A nanobody against a DUF1707 domain-containing protein from Streptomonospora

Target sequence: MEQPPTPGPRKRVSDAEREETAKHLGDAFAEGRLDLEEFDRRNTAAHEAVFDDELRDLVTDLPAPGEGAATPHRRSPAVEEDVVELFTEMATLRRRGDWAVPRRLRVSSRYGGVRLDMGEATIRHPVVEIELAVHAAGTLLVLPEGATANVDELRTKYANVYSKVAAAPRSDAVHFVVRGETYAGSVRIRYARGRKR

Starting nanobody (VHH), 115 residues: QVQLQESGGGLVQAGGSLRLSCAASGSIDSNYDMTWYRQAPGKQREWVATMTSNGIGVYASSVEGRFTLSRDNAKNTVYLQMNSLKPEDTAVYYCNLFDGDGEYWGQGTQVTVSS

A model of the two together, with the target as the first chain:
């Protein structure tokens, strides 16, 4: 018999754990336990979660998914490769503030918008790779001033790539390589702003 | 602030038609995507159609050939013409606008298709 969880160091979550929580929230919304606004808010938070307590807090007031099936799926990309995978199905996937940008970021979305604001982020790598797999939703990448971004390997269908940032890498600046596929949703890349336009 | 106003929902018999509107007001980037999603009771939200910033309409397979998007650029309004409606199209329809500054949602409009 497993003991109940004890307070202690927070554990980072996998993409599979985020997806499982998002499915749990989707089921709760489908069952009428959450309205749309509450579902969107919680689903966004689930996809933004980094630590296990963040996911747990989003579903504590909901019945467990399926009686007797409490073990989450584990699909863990190796953290030692400095690769982070983010997934959303319905709500906006959002990162902003002083978050740490990994060397490789894989972003998958089905119907949820993607907004990654790296203007105040911690970036320790000279080259950051972003792989997109986005369906029927828009993607916004906000880069720190001076950064550059290459989009030559990004394939879009029925959508455009609007980049307002310099493309050529510079030895004294972070270079972003954006690749992957998007469908029916434009990709927009711009520098961070201090004010609305 | 951008605000979205949806209209055109209602009750219709199978085989009938409805036209949904999603009007955006406020300060928006002229290069926006506007997307329709729908959600039936007990189901996950699903994508219906997107009018991308270049004016191309793209449709989910379940509605292709029956639903048509159009845009009135002067009014910042996207229309969803829904023809040959089926009971399976019954849902709350939500519009979503995505531009360079943000993502915005309407409150939803109910579409009910009786058999």
């Amino acid at each position: 018999m497993e003991q109940p969880p004890t307070p202690g160091p927070r554990k980072r979550v996998s993409d599979a754990e985020r997806e499982e929580t998002a499915k749990h929230l989707g089921d709760a919304f489908a069952e009428g336990r959450l309205d749309l606004e509450e579902f969107d808010r919680r689903n966004t938070a689930a996809h933004e979660a980094v630590f296990d307590d963040e996911l747990r807090d989003l579903v504590t007031d909901l019945p467990a998914p399926g009686e007797g099936a409490a073990t989450p799926h584990r699909r863990s990309p190796a953290v030692e490769e400095d690769v982070v995978e983010l997934f959303t199905e319905m709500a906006t996937l959002r990162r902003r503030g002083d978050w740490a940008v990994p060397r490789r970021l894989r972003v998958s979305s089905r119907y949820g918008g993607v907004r990654l604001d790296m203007g105040e982020a911690t970036i320790r790598h000279p080259v950051v790779e972003i792989e997109l797999a986005v369906h029927a939703a828009g993607t916004l990448l906000v880069l720190p001033e001076g950064a550059t971004a290459n989009v030559d390997e990004l394939r879009t269908k029925y959508a455009n790539v609007y980049s307002k940032v310099a493309a050529a890498p510079r030895s004294d600046a972070v270079h972003f390589v954006v690749r992957g596929e998007t469908y029916a949703g434009s990709v927009r890349i711009r520098y961070a702003r201090g004010r609305k336009r | 602030q951008v605000q979205l106003q949806e209209s055109g929902g209602g009750l219709v018999q199978a085989g009938g038609s409805l036209r949904l509107s999603c009007a955006a007001s406020g300060s928006i980037d002229s290069n926006y995507d506007m997307t329709w999603y729908r959600q039936a009771p007990g189901k996950q939200r699903e994508w219906v159609a997107t009018m991308t910033s270049n004016g191309i309409g793209v449709y989910a397979s379940s509605v292709e050939g029956r639903f048509t998007l159009s845009r009135d650029n002067a009014k910042n309004t996207v229309y969803l013409q829904m023809n040959s409606l089926k009971p399976e199209d019954t849902a709350v329809y939500y519009c979503n606008l995505f531009d360079g500054d943000g993502e915005y949602w309407g409150q939803g409009t109910q579409v009910t298709v009786s058999s």

The site centres on target strands and loops that offer aromatic side chains (Y111, Y158, Y162, Y183), arginines (R115, R188, R193) and a patch formed by G138, T139 and L140. The binder meets it with all three CDRs and with framework residues Y37, Q44, R45 and W47. Numbering is sequential along each chain and follows no antibody scheme. The structures and binding effects here, however plausible, are computed and have not been measured.

Mutant 1. The binder carries D33I/V58I; predicted affinity falls far below that of the starting design. In CDR1, D33 hydrogen-bonds to target S186, including its backbone, while V58 in CDR2 rests against target Y158, Y183 and A184. The mutant cannot be placed reliably on the target, so its contacts are unknown. Isoleucine cannot make the aspartate's hydrogen bonds, but this pair alone does not show which edit is responsible.

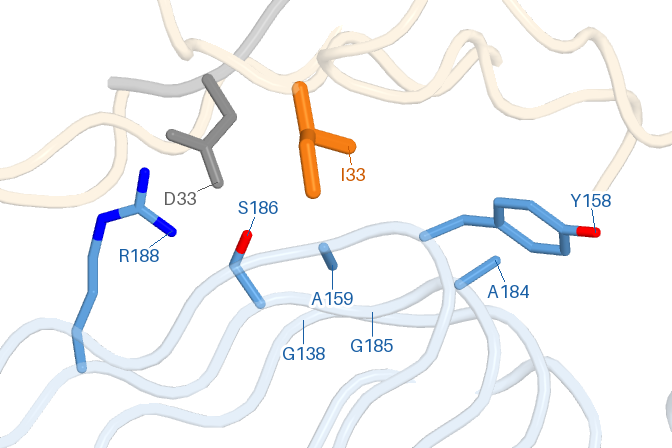
D33I near target Y158, S186 and R188, with the old side chain in gray, the new one in orange and target residues in blue. Here and below, any dashes link polar atoms that lie close in one sampled model; the text counts only contacts that most of the models share.

Mutant 2. The edit is D33I alone, and the predicted verdict is a large loss. Again no trustworthy bound arrangement emerges. This edit is therefore enough to cause the drop, and V58I remains unjudged. The likely cost is placing a branched hydrocarbon where target S186 had a hydrogen-bonding partner.

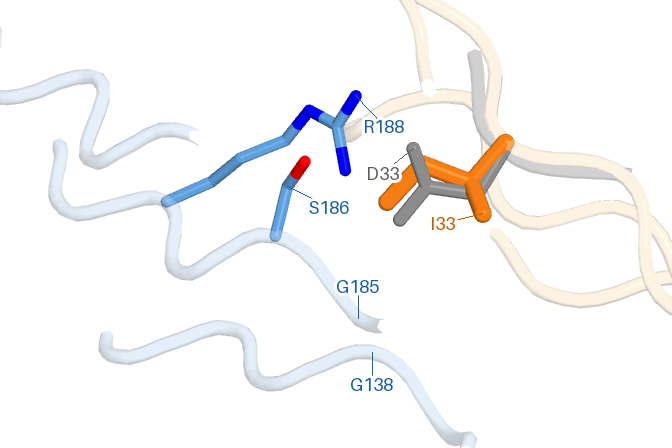
D33I laid onto the earlier design's pose, near target G185, S186 and R188.

Mutant 3. The sequence containing T35S/F98A is expected to bind more loosely than the start. Binder T35 only grazes target A136, and serine makes no lasting contact. F98 in CDR3 lies across target R115, G138, T139 and L140, whereas alanine offers just a backbone hydrogen bond to target R188. The binder repositions: its E103 comes against target R115, its Y37 loses a hydrogen bond to target A136, and its W47 leaves target H135. Removing the ring is the more obvious suspect, although the edits are not separated.

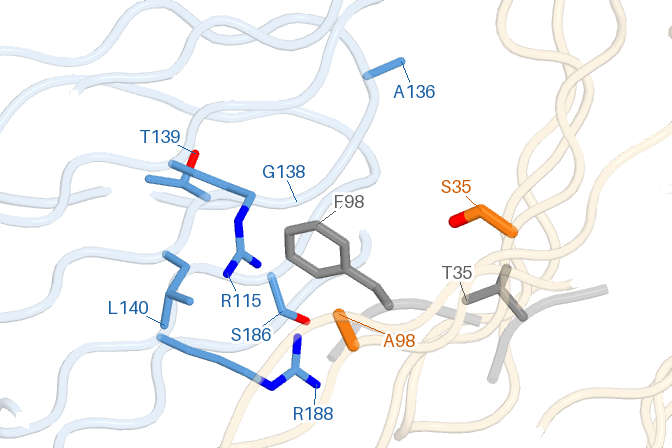
T35S/F98A with target R115, A136, G138, T139 and L140.

Mutant 4. With N31Q on the binder, predicted affinity roughly matches the start. N31 in CDR1 hydrogen-bonds to target R188 through its backbone. Glutamine keeps that bond and also touches and hydrogen-bonds to target Y162. The added contacts bring no clear benefit, and the edit is not kept.

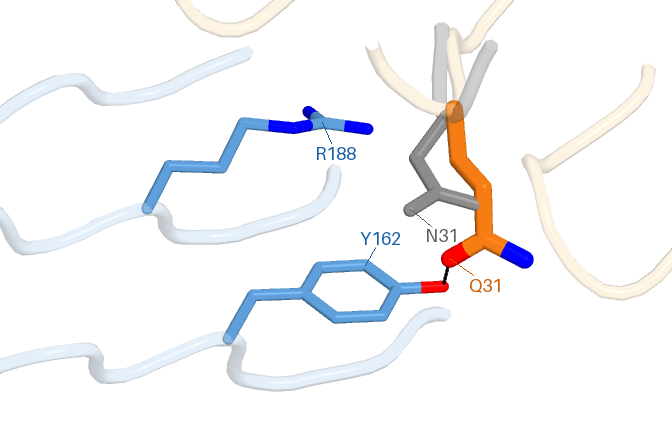
N31Q with target Y162 and R188.

Mutant 5. Next is S53W, for which the modelled verdict is a loss. The small CDR2 serine sits against target Y162 and hydrogen-bonds to it. Tryptophan gives up both interactions and merely brushes target N160 and S186, while binder W47 loses contact with target H135. The large ring seems to find no surface that repays the lost hydroxyl.

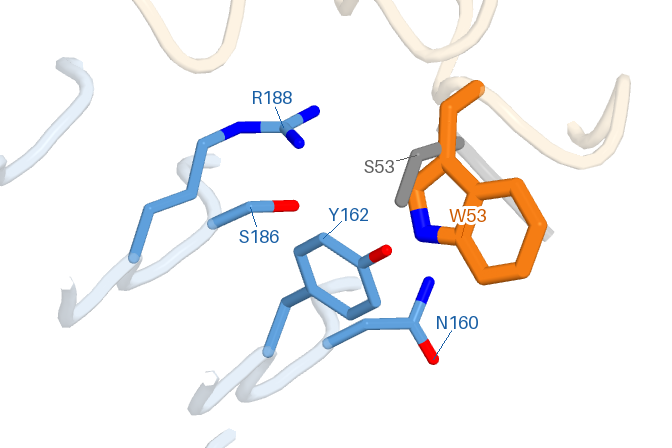
S53W with target N160, Y162 and S186.

Mutant 6. The sequence containing S53R is predicted to bind much more loosely than the start. The serine's contact with target Y162 has no identifiable replacement, because the complex is too uncertain to read. Both substitutions here are bulky, which suggests that a small polar residue fits best. Arginine may also suffer from bringing positive charge near target R188.

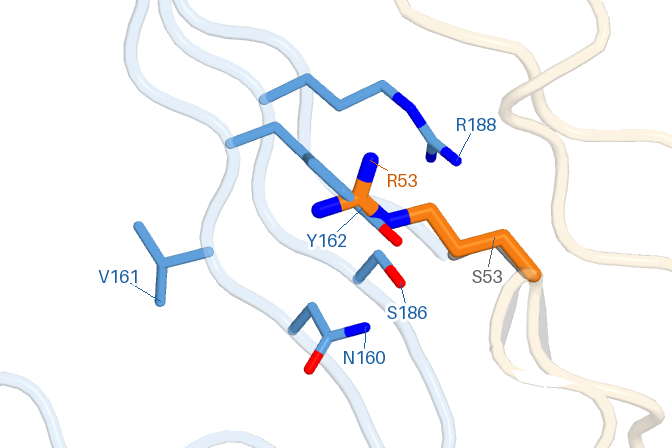
S53R laid onto the earlier design's pose, near target N160, Y162 and R188.

Mutant 7. With G100D on the binder, predicted affinity rises above the start. The CDR3 glycine makes only glancing contact with target L140, R188, R190 and R193. Aspartate forms salt bridges with target K164 and R188, and its backbone hydrogen-bonds to target R190. A carboxylate plausibly suits this cluster of positive charges, which glycine has no side chain to engage. G100D is carried forward as the best design so far.

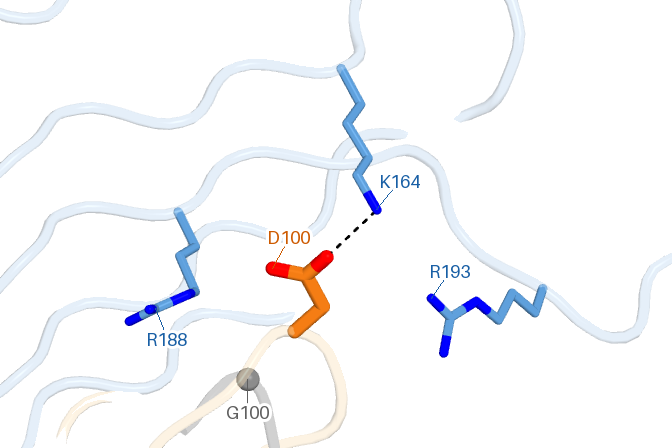
G100D with target K164, R188 and R193.

Mutant 8. N31D/V58W is added, and the computed verdict is a gain. In the G100D design, binder N31 touches and hydrogen-bonds to target Y162. Aspartate trades this for salt bridges with target K164 and R188, keeping the backbone bond to R188. At binder position 58, valine's contacts with target Y158, Y183 and A184 give way to tryptophan's with Y158 and A159.

The binder also settles differently. Its D33 gains target Y162 but loses the bond to the S186 backbone, its Y37 leans on target A136, and its Q44 and W47 leave target M90 and Y111, respectively. Charge pairing and a broader aromatic surface could each help, and neither can be credited alone. The best design so far becomes N31D/V58W/G100D.

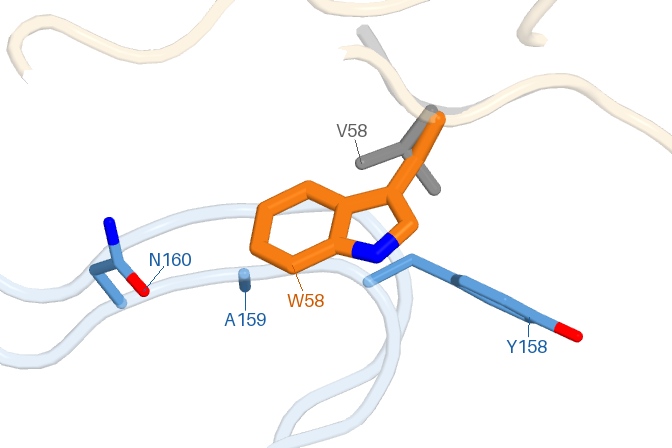
V58W with target Y158, A159 and N160, the old binder laid onto the new pose.

Mutant 9. The sequence containing Y32W/G102S is expected to bind far more loosely than the best design so far. Binder position 32 only skims target R188, as either tyrosine or tryptophan. G102 has faint contact with target R115 and L140, and serine adds a hydrogen bond to R115. These contacts do not explain the loss. Either edit might disturb the shape of its loop.

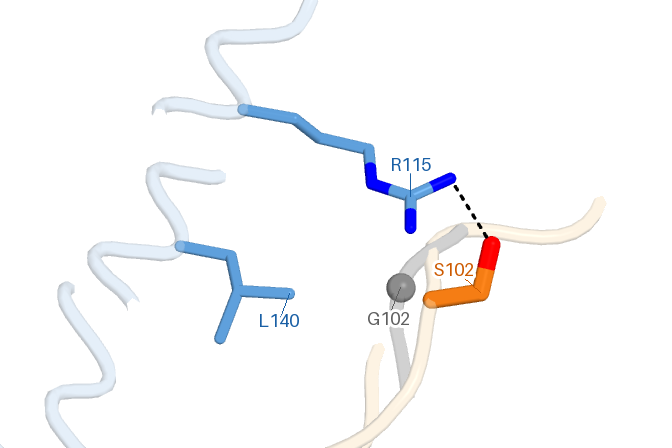
G102S with target R115 and L140.

Mutant 10. With D100P on the binder, predicted affinity drops sharply. Proline retains the backbone hydrogen bond to target R190 but loses the salt bridges with target K164 and R188. Neighbouring binder D101 also loses its backbone bond to target R115. The result supports a role for the charge at position 100, and the rigid ring may strain CDR3 as well.

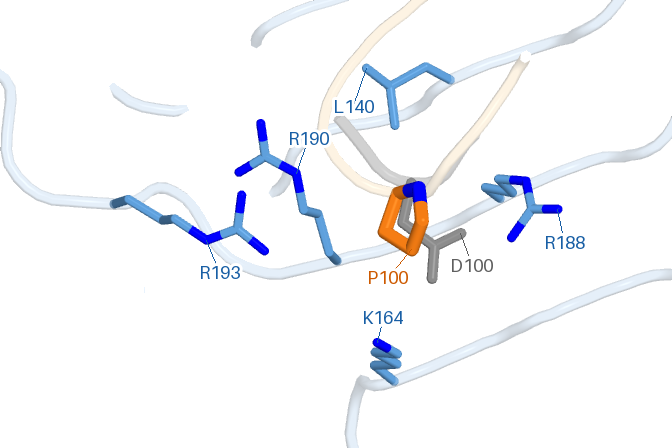
D100P with target K164, R188 and R190.

Mutant 11. For F98Y, the predicted verdict is a large loss. Binder F98 now lies against target G138, T139, L140, S186 and R188, with a backbone hydrogen bond to R188. Tyrosine keeps the first three and hydrogen-bonds to the backbone of target V114 and L140, but lets go of S186 and R188. Binder E103 gains a bond to target T92, while binder D33, K43 and S62 lose contacts with target Y162, E19 and H47, respectively. Accommodating the hydroxyl may pull the ring out of its preferred seat.

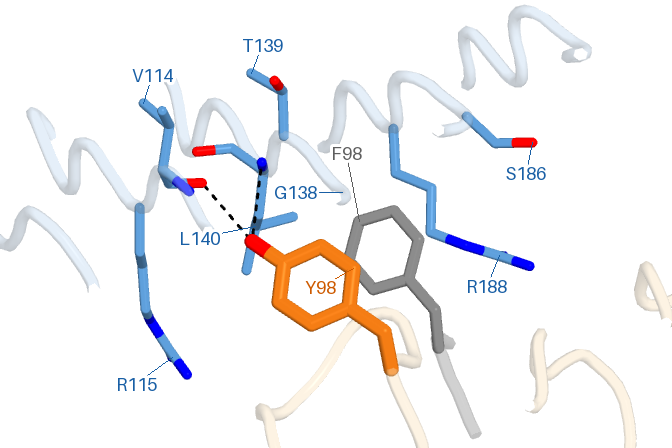
F98Y with target V114, G138, T139, L140 and R188.

Mutant 12. The sequence containing F98M/D100F is modelled as binding more loosely than the best design so far. Methionine still covers target G138, T139 and L140 but loses S186 and R188. F100 spreads over target Y162, K164, R188, I189 and R190 and keeps the backbone bond to R190, yet cannot form the aspartate's salt bridges. Binder D31 and D101 also lose theirs, with target K164 and R190, respectively. Wider nonpolar contact apparently fails to make up for these losses, though each edit's share is unknown.

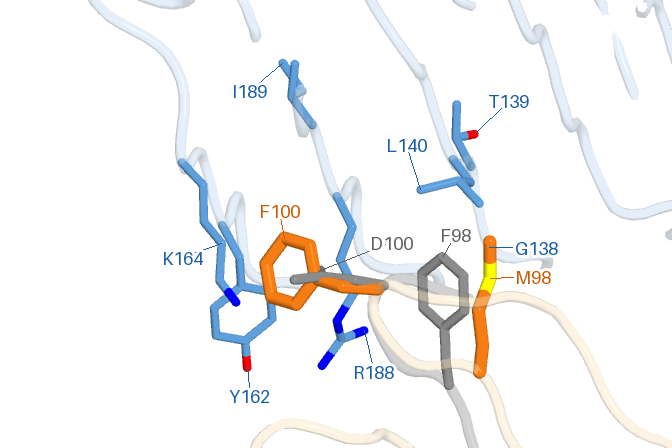
F98M/D100F with target T139, L140, Y162, K164 and R188.

Mutant 13. With D33F on the binder, predicted affinity is greatly reduced. By now D33 hydrogen-bonds to target Y162 and S186 and forms a salt bridge with target R188. Phenylalanine only rests against target N160 and S186. Binder W47 and S62 lose target Y183 and H47, respectively, and the easing of a like-charge approach between binder E46 and target E19 does not rescue the mutant. As with isoleucine, a nonpolar side chain seems poorly suited to these polar partners.

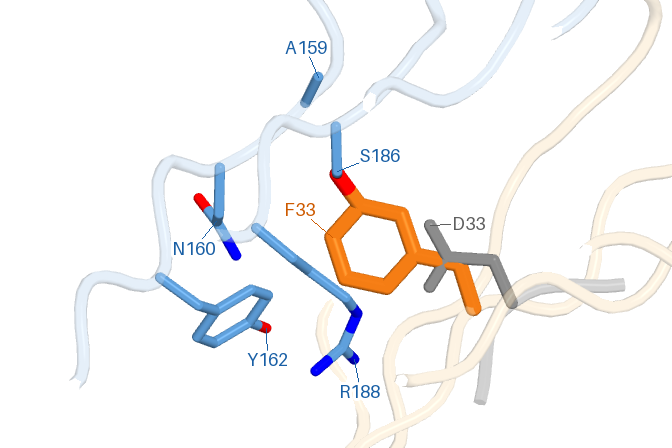
D33F with target N160, Y162, S186 and R188.

Mutant 14. The edit is F98H, and the computed verdict is a large loss. Histidine preserves contact with target G138, T139 and R188, including the backbone hydrogen bond, but no longer reaches L140 or S186. A smaller, more polar ring is probably a poor partner for the leucine. Of the residues tried at binder position 98, only phenylalanine spans the whole patch.

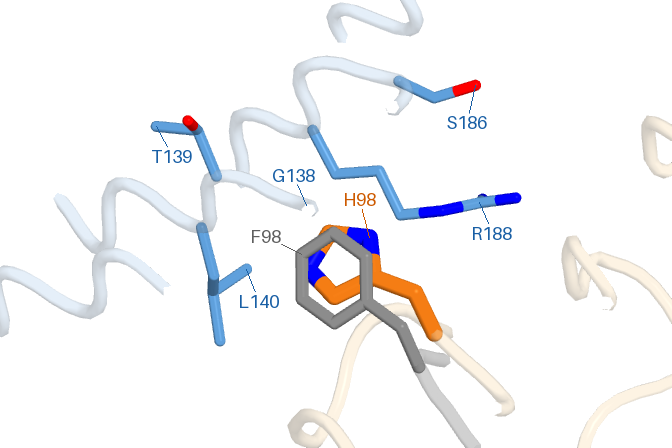
F98H with target G138, T139, L140, S186 and R188.

Mutant 15. The sequence containing D99I/D101T is predicted to bind more loosely than the best design so far. Binder position 99 has only marginal contact with target R188 before and after. Threonine at 101 keeps the backbone hydrogen bond to target R115 but loses the aspartate's salt bridges with target R190 and R193. Those bridges are the likeliest cost, though the mutant removes two negative charges near the arginines and either could matter.

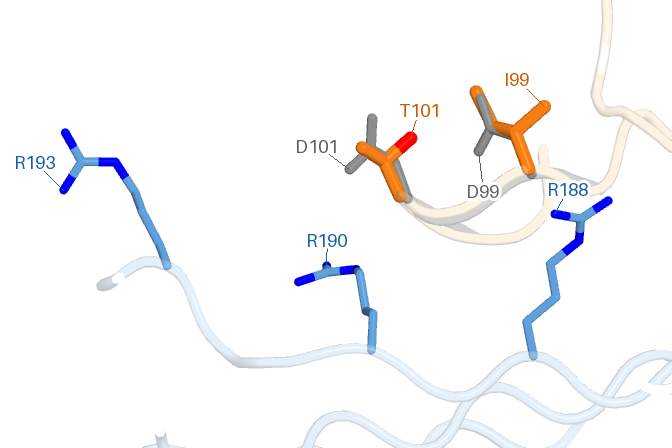
D99I/D101T with target R188, R190 and R193.

Mutant 16. With D33E on the binder, predicted affinity increases over the best design so far. Glutamate keeps both hydrogen bonds, to target Y162 and S186, and still rests against Y162, but the salt bridge with target R188 disappears. The contacts alone do not account for the gain. The extra methylene may let the carboxylate meet its partners with less strain. D33E is carried forward.

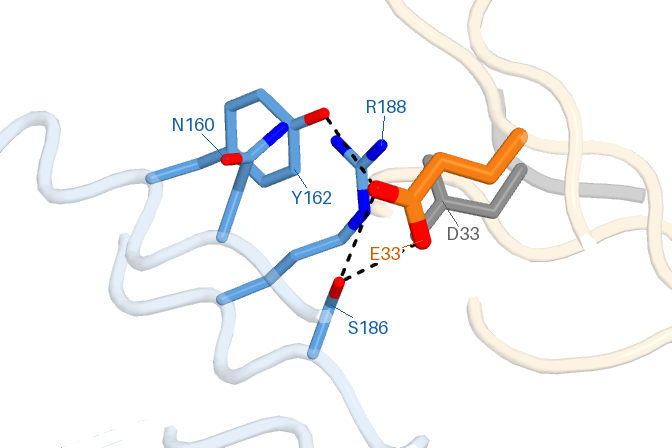
D33E with target Y162, S186 and R188.

Mutant 17. For E103V, the modelled verdict is a loss. Binder E103 in CDR3 hydrogen-bonds to the backbone of target G138, while valine holds no consistent contact with the target. A short nonpolar side chain presumably lacks both the reach and the chemistry for that bond, and the edit is not kept.

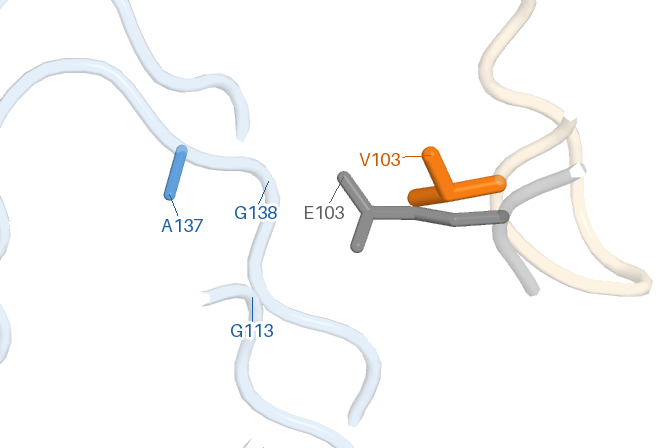
E103V with target G113, A137 and G138.

The best design overall is mutant 16, which carries N31D/D33E/V58W/G100D. It is predicted to bind far better than the start, and its interface is modelled with confidence.

Final sequence: QVQLQESGGGLVQAGGSLRLSCAASGSIDSDYEMTWYRQAPGKQREWVATMTSNGIGWYASSVEGRFTLSRDNAKNTVYLQMNSLKPEDTAVYYCNLFDDDGEYWGQGTQVTVSS

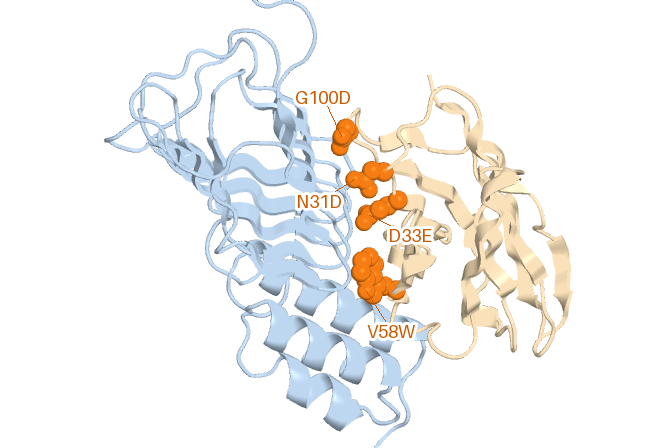
The whole final complex, with the target in pale blue, the binder in pale orange and the side chains that differ from the start as orange spheres.

The predictions favor a binder that presents acidic side chains to the target's basic cluster. Binder D100 pairs with target K164 and R188, D101 with R190 and R193, and D31 with R188. The clearest case is D100, since D31 and D101 are changed only alongside other edits. Binder position 33 favors a carboxylate that hydrogen-bonds to target Y162 and S186, with glutamate ahead of aspartate. Position 103 favors glutamate over valine next to the target G138 backbone.

Beside these polar contacts, the predictions favor phenylalanine at binder position 98, stretching from target G138, T139 and L140 to S186 and R188. Tryptophan at 58 fits against target Y158, A159 and N160, although its separate contribution is unknown. The framework, untested by these edits, completes the modelled interface: binder Y37, R45 and W47 meet target A136, M90 and Y183, respectively, while binder K43, S61 and S62 reach the helical target residues E19, T44 and H47.

The predictions argue against nonpolar residues at binder position 33, bulky replacements for S53, proline at 100, the Y32W/G102S pair, and even close relatives of F98. An added hydrogen bond is not enough to favor an edit, as N31Q and F98Y show, so each new contact needs weighing against those it displaces.